Client: The target is a plasmid stabilization protein from Arcicella, possibly a single domain of it: MERILKNIELERAAEIAYDSLKESSRNEIENSLKSVLKNNNQQNIELLPVAGDPKEYYIMNVGIYKVIFEREPDMLHVHAILSGSFGR

The starting design is an 89-residue minibinder: MSLEEKYEEIVKKVKSLIEELRKKYPDNEQIKSYEEALEKNKGDIAGYIFELFQFIRYLENSDDEEVKEIAKQLEDLFFALVKINMAEQ

Structure prediction before any mutation:
């Protein structure tokens, strides 16, 4: 688990993906996550319900990447960063 | 081994683990639904990973320790798929 900001933690899969990115892509994802922490409205965020799991997961589009995260009052847990189109 | 060959090997392992789940819980509609979703997305690694993420979260919440152990094995395969997805960029 890697903390890229005070209130943003990357779970192992997200850390693997994040470390493989160019700096510009990391900055874009980081800035988008900062906006989520500030409760800024982002139109590219959808709730991702998972059967049997009480946690609320979200998926956010950042350029060509999809960022899956869980939100707590003072923390974002980023579970995955994926590249490419899917679900369409 | 090529990225495509690594991907196909991982998909085979996922199928084998799902088969174990289906043998133990042949009437579980949620397992069947995730199996179908994974098969539908076999040609799209990002979509496959997305479905696998959800499936693993579902399995981790089971009261059955054998199911949770399978979820751990699927998570290792999930990490390998993430590496392939990022290497394709």
């Amino acid at each position: 688990m890697e903390r890229i900001l005070k209130n943003i933690e990357l779970e192992r899969a997200a850390e693997i993906a994040y470390d493989s990115l160019k700096e510009s892509s990391r900055n874009e994802i980081e800035n988008s996550l900062k906006s989520v922490l500030k409760n800024n409205n982002q139109q590219n965020i959808e709730l991702l319900p998972v059967a049997g799991d009480p946690k609320e997961y979200y998926i956010m589009n950042v350029g060509i990447y999809k960022v899956i995260f869980e939100r707590e009052p003072d923390m974002l847990h980023v579970h995955a960063i994926l590249s490419g189109s899917f679900g369409r | 081994m090529s990225l495509e060959e690594k991907y196909e090997e991982i998909v085979k392992k996922v199928k084998s683990l799902i088969e174990e789940l289906r043998k133990k819980y042949p009437d579980n509609e949620q397992i069947k639904s995730y199996e179908e979703a994974l098969e539908k997305n076999k040609g799209d690694i990002a979509g496959y990973i997305f479905e696998l993420f959800q499936f693993i979260r579902y399995l981790e919440n089971s009261d059955d320790e054998e199911v949770k152990e399978i979820a751990k094995q699927l998570e290792d395969l999930f990490f390998a798929l993430v590496k392939i997805n990022m290497a394709e960029q």

Where do they meet?

Consultant: The binder's helix 3 lies across a largely hydrophobic patch formed by the target's Leu48, Tyr57, Ile59, Ile68 and Leu82, and reaches the target loop from Val50 to Asp53. Helix 4 runs along the target helix bearing Arg12, Ala13, Ile16 and Ala17, ending near the target's Ser83. All structures and outcomes here are computational predictions, not measurements, and only experiments could confirm them. Each step is compared with the parent sequence, meaning the best design so far.

Client: What does changing the binder's Val82 to Met do?

Consultant: It is expected to reduce affinity. Valine, on helix 4, only grazes the target's Ala13, Ile16 and Ala17, while methionine settles against Ala13 and reaches Ala80, Ile81 and Leu82. Despite the added contact, the longer side chain may be too bulky here.

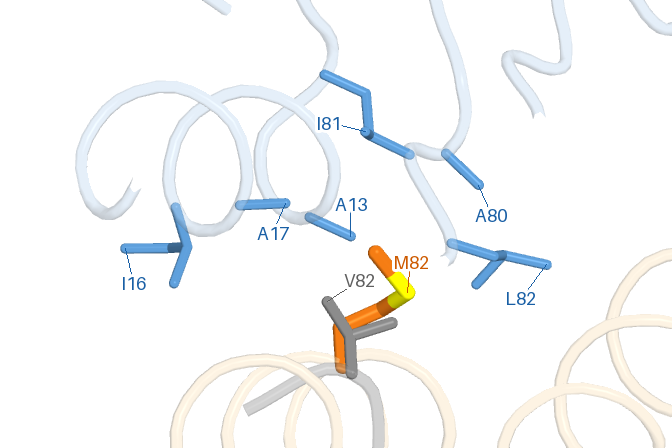
Val82 to Met near the target's Ala13, Ile16, Ala17 and Ala80 to Leu82, with the old side chain gray, the new one orange and target residues blue. Dashes in these pictures mark polar contacts in a single prediction; some don't hold up in repeat predictions, and the text doesn't count them.

Client: And Gln54 to Met, on helix 3?

Consultant: Predicted affinity is essentially unchanged, so glutamine stays. Both side chains rest on the target's Leu48 and Val50, which suggests that the amide matters little to this packing.

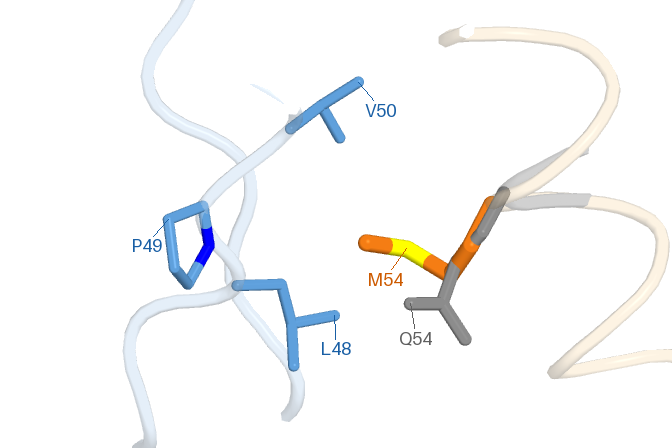
Gln54 to Met beside the target's Leu48, Pro49 and Val50.

Client: What about Gln54 to Arg together with Arg57 to His?

Consultant: The pair underperforms in silico. Arg54 keeps the old contacts and adds a hydrogen bond to the target's Pro49 backbone, and His57, a turn along helix 3, still meets the target's Tyr57. However, the binder's Asp44 and Ala46 lose the target's Phe86. Either change could be responsible.

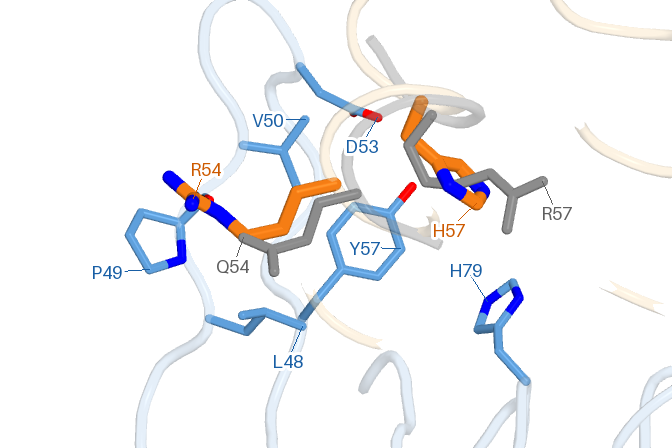
Gln54 to Arg and Arg57 to His near the target's Leu48 to Val50 and Tyr57.

Client: Suppose Asp44 goes to Asn and Asn61 to Ile?

Consultant: That design is less likely to bind, by the model. In the loop before helix 3, Asn44 only brushes the target's Phe86, where aspartate sits against it. Ile61, on helix 3, still touches the target's Gly52 and Asp53 but cannot hydrogen-bond to Asp53 as asparagine does. That loss may matter, though this step cannot separate the changes.

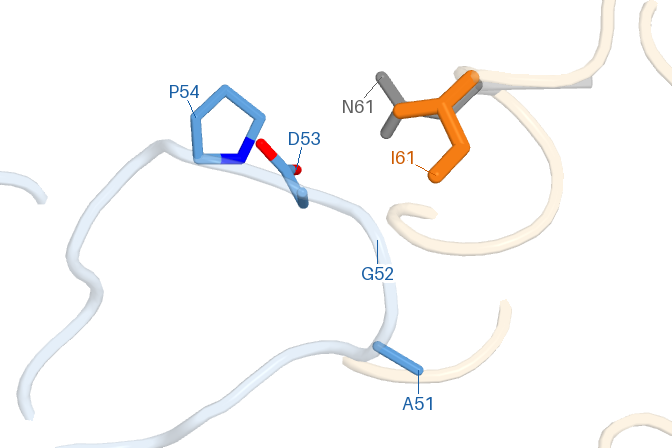
Asn61 to Ile at the target loop from Ala51 to Pro54.

Client: How about Phe79 to Tyr with Lys83 to Arg, both on helix 4?

Consultant: Together they are expected to enhance affinity, and this becomes the parent sequence. Tyr79 keeps phenylalanine's contacts with the target's Arg12 and Ala13 and adds Ile16. Arg83 lies on Ile16 as lysine does, although it brings positive charge close to the target's Arg12. Fuller coverage of the target helix may outweigh that repulsion, but neither change can be credited alone.

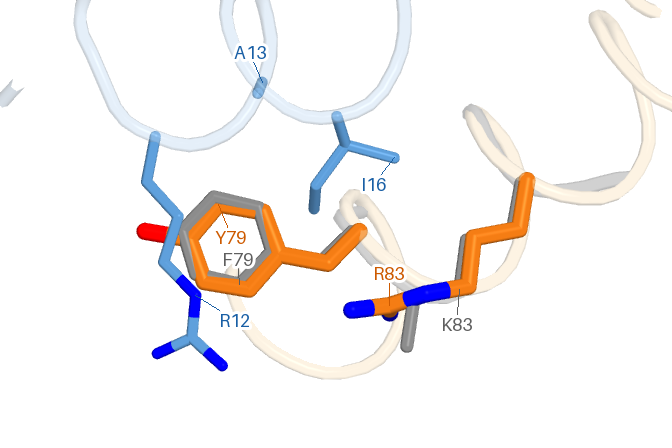
Phe79 to Tyr and Lys83 to Arg facing the target's Arg12, Ala13 and Ile16.

Client: From there, what of Gln54 to Phe and Asn61 to Val?

Consultant: By the model, binding becomes far less likely. Phe54 extends beyond the target's Leu48 and Val50 to Tyr57 and Ile68, while Val61 has no lasting hold on the target, giving up the Asp53 hydrogen bond. Crowding by the ring, release of the target loop, or both could account for it.

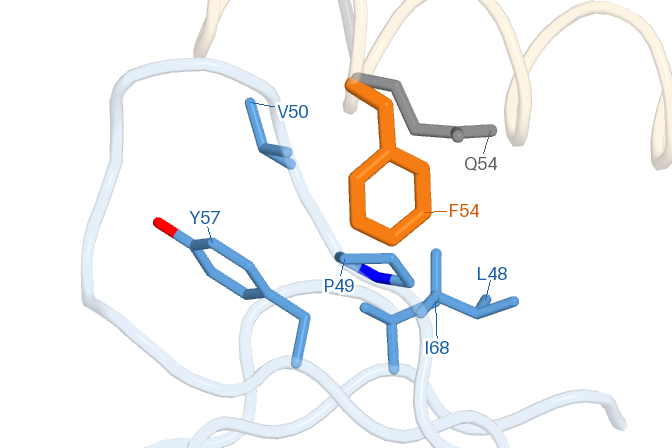
Gln54 to Phe among the target's Leu48, Val50, Tyr57 and Ile68.

Client: And Arg57 to Lys with Asn85 to Lys?

Consultant: This combination is expected to reduce affinity. Lys57 still leans on the target's Tyr57. Near the end of helix 4, Lys85 hardly reaches the target's Ser83 and loses asparagine's hydrogen bond to its backbone. That is the more visible loss, but both changes may contribute.

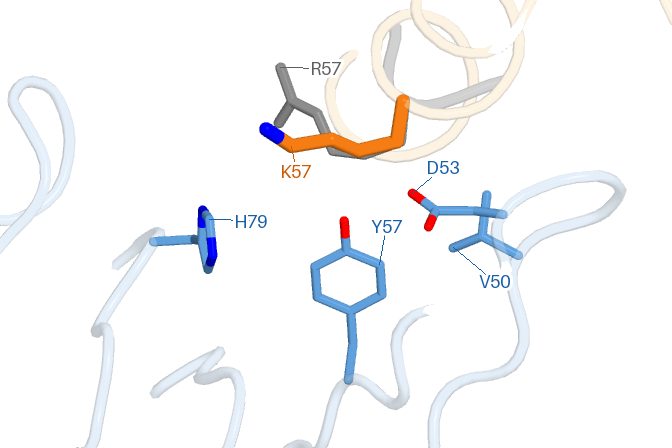
Arg57 to Lys near the target's Val50, Asp53, Tyr57 and His79.

Client: What happens with Tyr58 to Leu?

Consultant: It underperforms by a wide margin in silico. On helix 3, tyrosine lies against the target's Ala51, whereas leucine only skims Val50, Ala51 and Gly52. The binder's Gln30 also loses Ala51. A broad, flat ring probably covers this stretch of small residues better than a branched chain can.

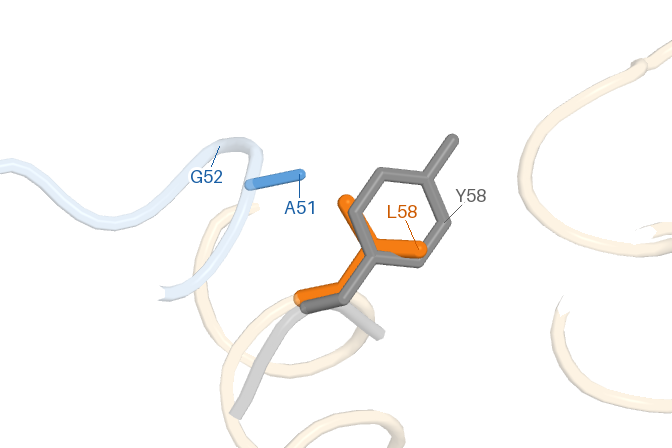
Tyr58 to Leu beside the target's Ala51 and Gly52.

Client: What about Tyr34 to His, on helix 2?

Consultant: The model finds it about as likely to bind, and tyrosine is retained. Tyr34 makes only glancing contact with the target's Val50 and Ala51, and histidine makes none consistently, so the position appears peripheral.

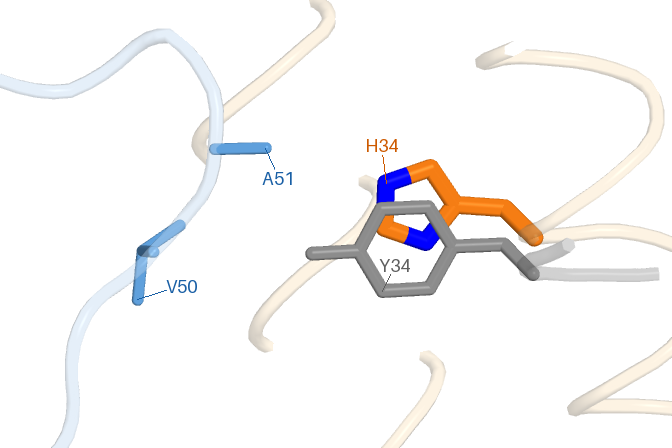
Tyr34 to His near the target's Val50 and Ala51.

Client: How does Tyr79 to Asp fare?

Consultant: Affinity is expected to fall. Asp79 forms a salt bridge with the target's Arg12, as does the binder's Asp76, and it still touches Ile16, but the contact with Ala13 is gone. Exposed salt bridges compete with water, so they may not repay the loss of the ring's packing.

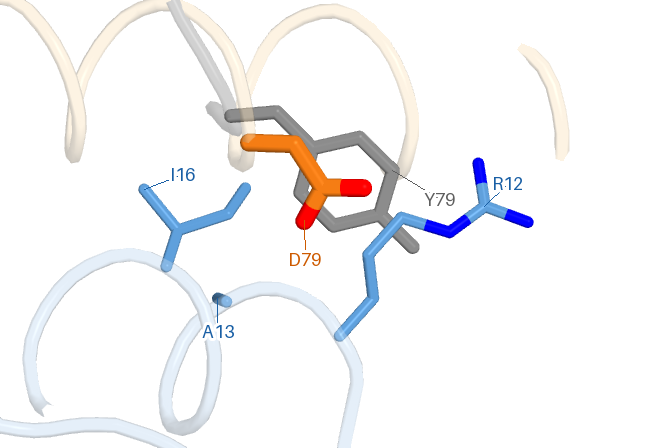
Tyr79 to Asp facing the target's Arg12, Ala13 and Ile16.

Client: And Asn85 to Arg?

Consultant: That makes binding much less likely, by the model. Arginine hydrogen-bonds to both the backbone and side chain of the target's Ser83, yet neither it nor the binder's Gln89 stays nestled against that residue. As with lysine, a long, charged side chain may fit poorly where compact asparagine sits closely.

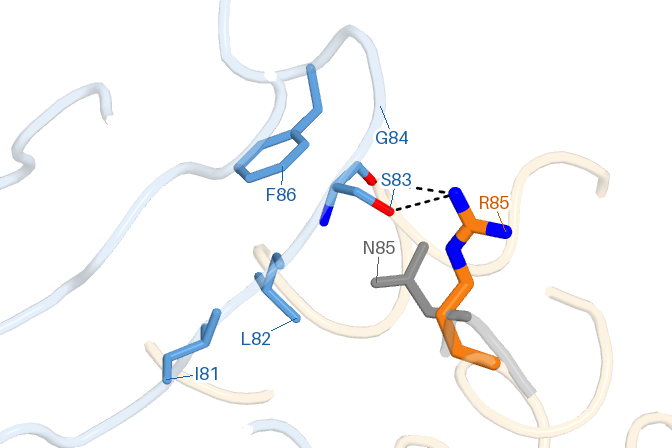
Asn85 to Arg near the target's Ile81 to Gly84 and Phe86.

Client: What does Tyr58 to Phe do?

Consultant: It performs on a par with the parent sequence in silico, so tyrosine remains. Phenylalanine preserves the contact with the target's Ala51. Taken with leucine, this suggests that the ring matters and the hydroxyl is dispensable.

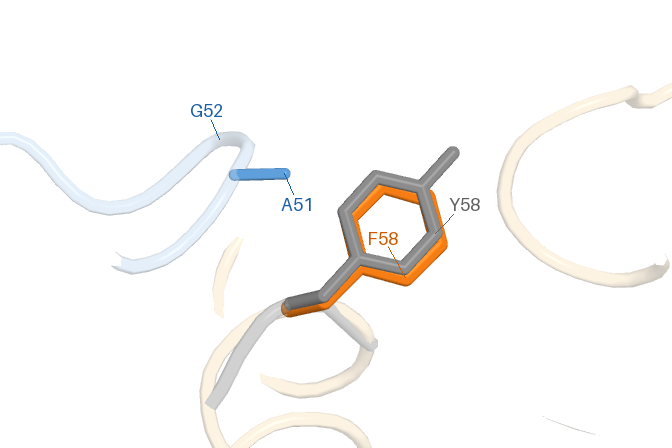
Tyr58 to Phe beside the target's Ala51 and Gly52.

Client: What if Val82 goes to Ala?

Consultant: That is expected to reduce affinity sharply. In the current parent sequence, valine rests on the target's Ala17, while alanine just grazes the target's Leu82. The binder's Asn85 also loses its packing against the target's Ser83. Alanine probably leaves a gap where methionine crowds, pointing to a narrow size preference.

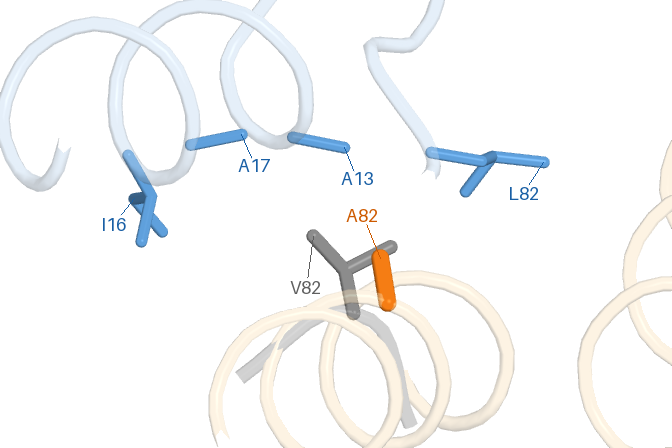
Val82 to Ala near the target's Ala13, Ile16, Ala17 and Leu82.

Client: How about Gln54 to Met with Arg57 to Lys?

Consultant: The two together underperform in silico. Met54 retains the target's Leu48 and Val50, and Lys57 keeps the target's Tyr57 while adding Val50, so their contacts offer little explanation. Methionine alone is neutral in an earlier parent sequence, which casts suspicion on lysine without proving it responsible.

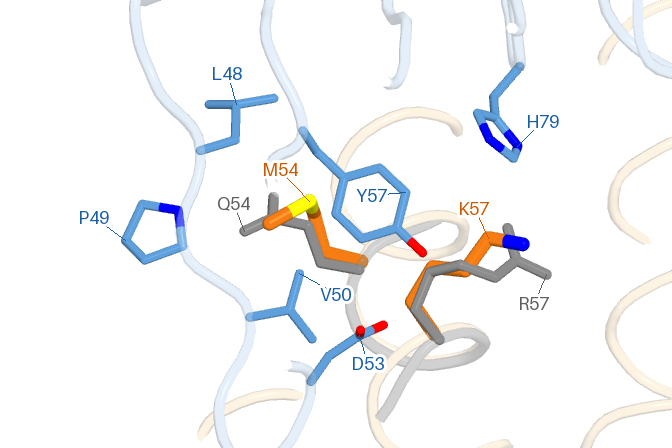
Gln54 to Met and Arg57 to Lys near the target's Leu48 to Val50 and Tyr57.

Client: And Asp44 to Asn by itself?

Consultant: This design is more likely to bind, by the model, and becomes the parent sequence. Asp44 has no stable target contact at this stage, whereas asparagine hydrogen-bonds to the backbone of the target's Ser85. The amide can donate a hydrogen bond, which a carboxylate cannot. This also points to Ile61 as the problem in the earlier pairing, although the parent sequence differs.

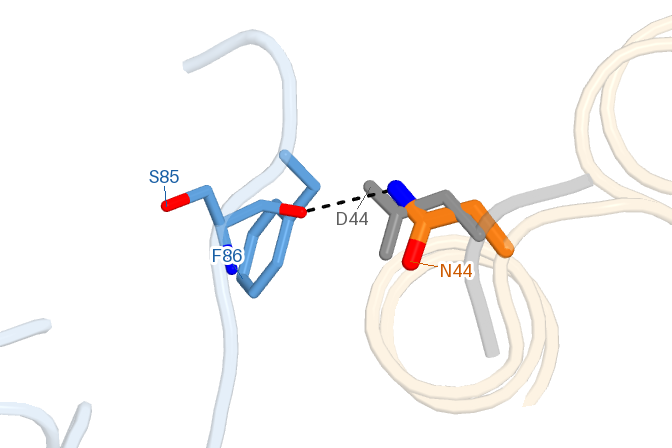
Asp44 to Asn beside the target's Ser85 and Phe86.

Client: What about Asn61 to Ala?

Consultant: Lower affinity is expected. Alanine scarcely reaches the target's Gly52 and loses both the packing and the hydrogen bond with Asp53. Isoleucine and valine lack that bond too, which supports a need for a polar partner at this loop.

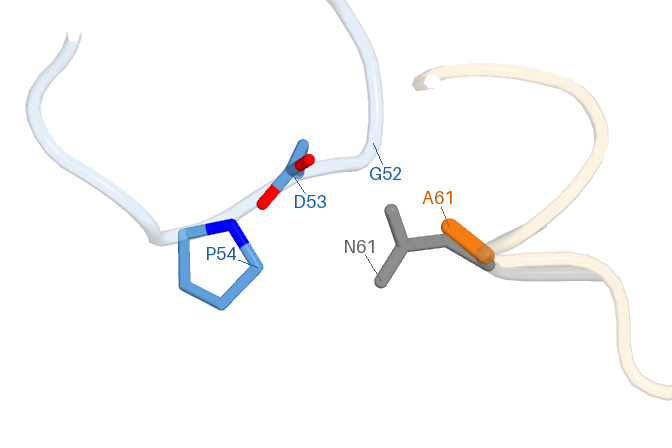
Asn61 to Ala near the target's Gly52, Asp53 and Pro54.

Client: And Arg57 to Met with Asn85 to Arg?

Consultant: The pair underperforms heavily in silico. The model cannot place this binder reliably, so what replaces the old contacts with the target's Tyr57 and Ser83 is unknown. Arg85 alone already carries a large predicted penalty, leaving methionine's share unclear.

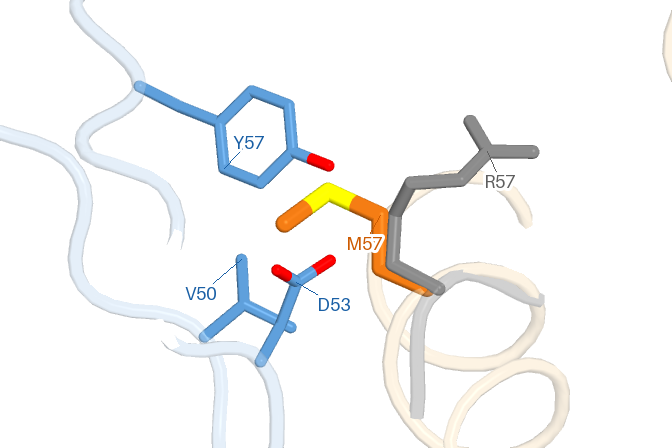
Arg57 to Met, laid onto the earlier design's pose, near the target's Val50, Asp53 and Tyr57.

Client: Which design comes out best overall?

Consultant: The one combining Asp44 to Asn, Phe79 to Tyr and Lys83 to Arg. It far outperforms the starting design in silico, and its interface is modelled with confidence.

Its sequence is: MSLEEKYEEIVKKVKSLIEELRKKYPDNEQIKSYEEALEKNKGNIAGYIFELFQFIRYLENSDDEEVKEIAKQLEDLFYALVRINMAEQ

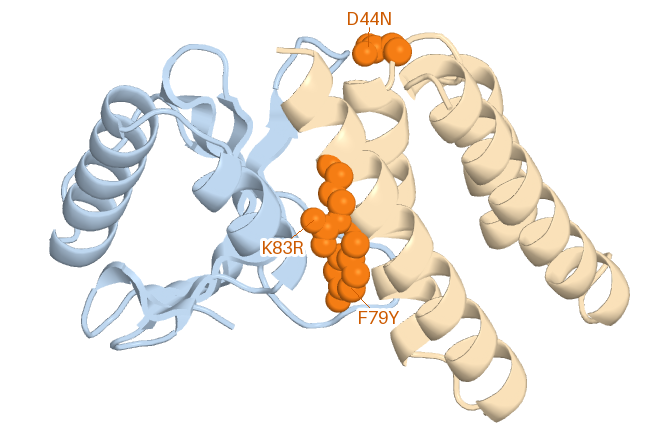
The whole final complex, with the target pale blue, the binder pale orange and side chains that differ from the start as orange spheres.

Client: What does this target want from a binder?

Consultant: The predictions favor a hydrophobic center edged with compact polar groups. The binder's Ile49, Phe50 and Phe53 cover the target's nonpolar patch, though no step changes them. Binder position 58 needs an aromatic ring over the target's Ala51. Along the target helix, the model prefers the binder's Tyr79 paired with Arg83, and a side chain of valine's size at 82.

At the edges, asparagine is favored at binder positions 44, 61 and 85, hydrogen-bonding to the target's Ser85 backbone, Asp53 and Ser83 backbone, respectively. Binder position 54 tolerates glutamine or methionine, and Arg57 is worth keeping, though it is only replaced alongside other changes.

The predictions argue against shrinking or enlarging the binder's Val82, removing its rings at 58 or 79, making 61 nonpolar, or putting a long, positive side chain at 85. On this surface, an extra hydrogen bond or salt bridge does not appear to make up for lost close packing.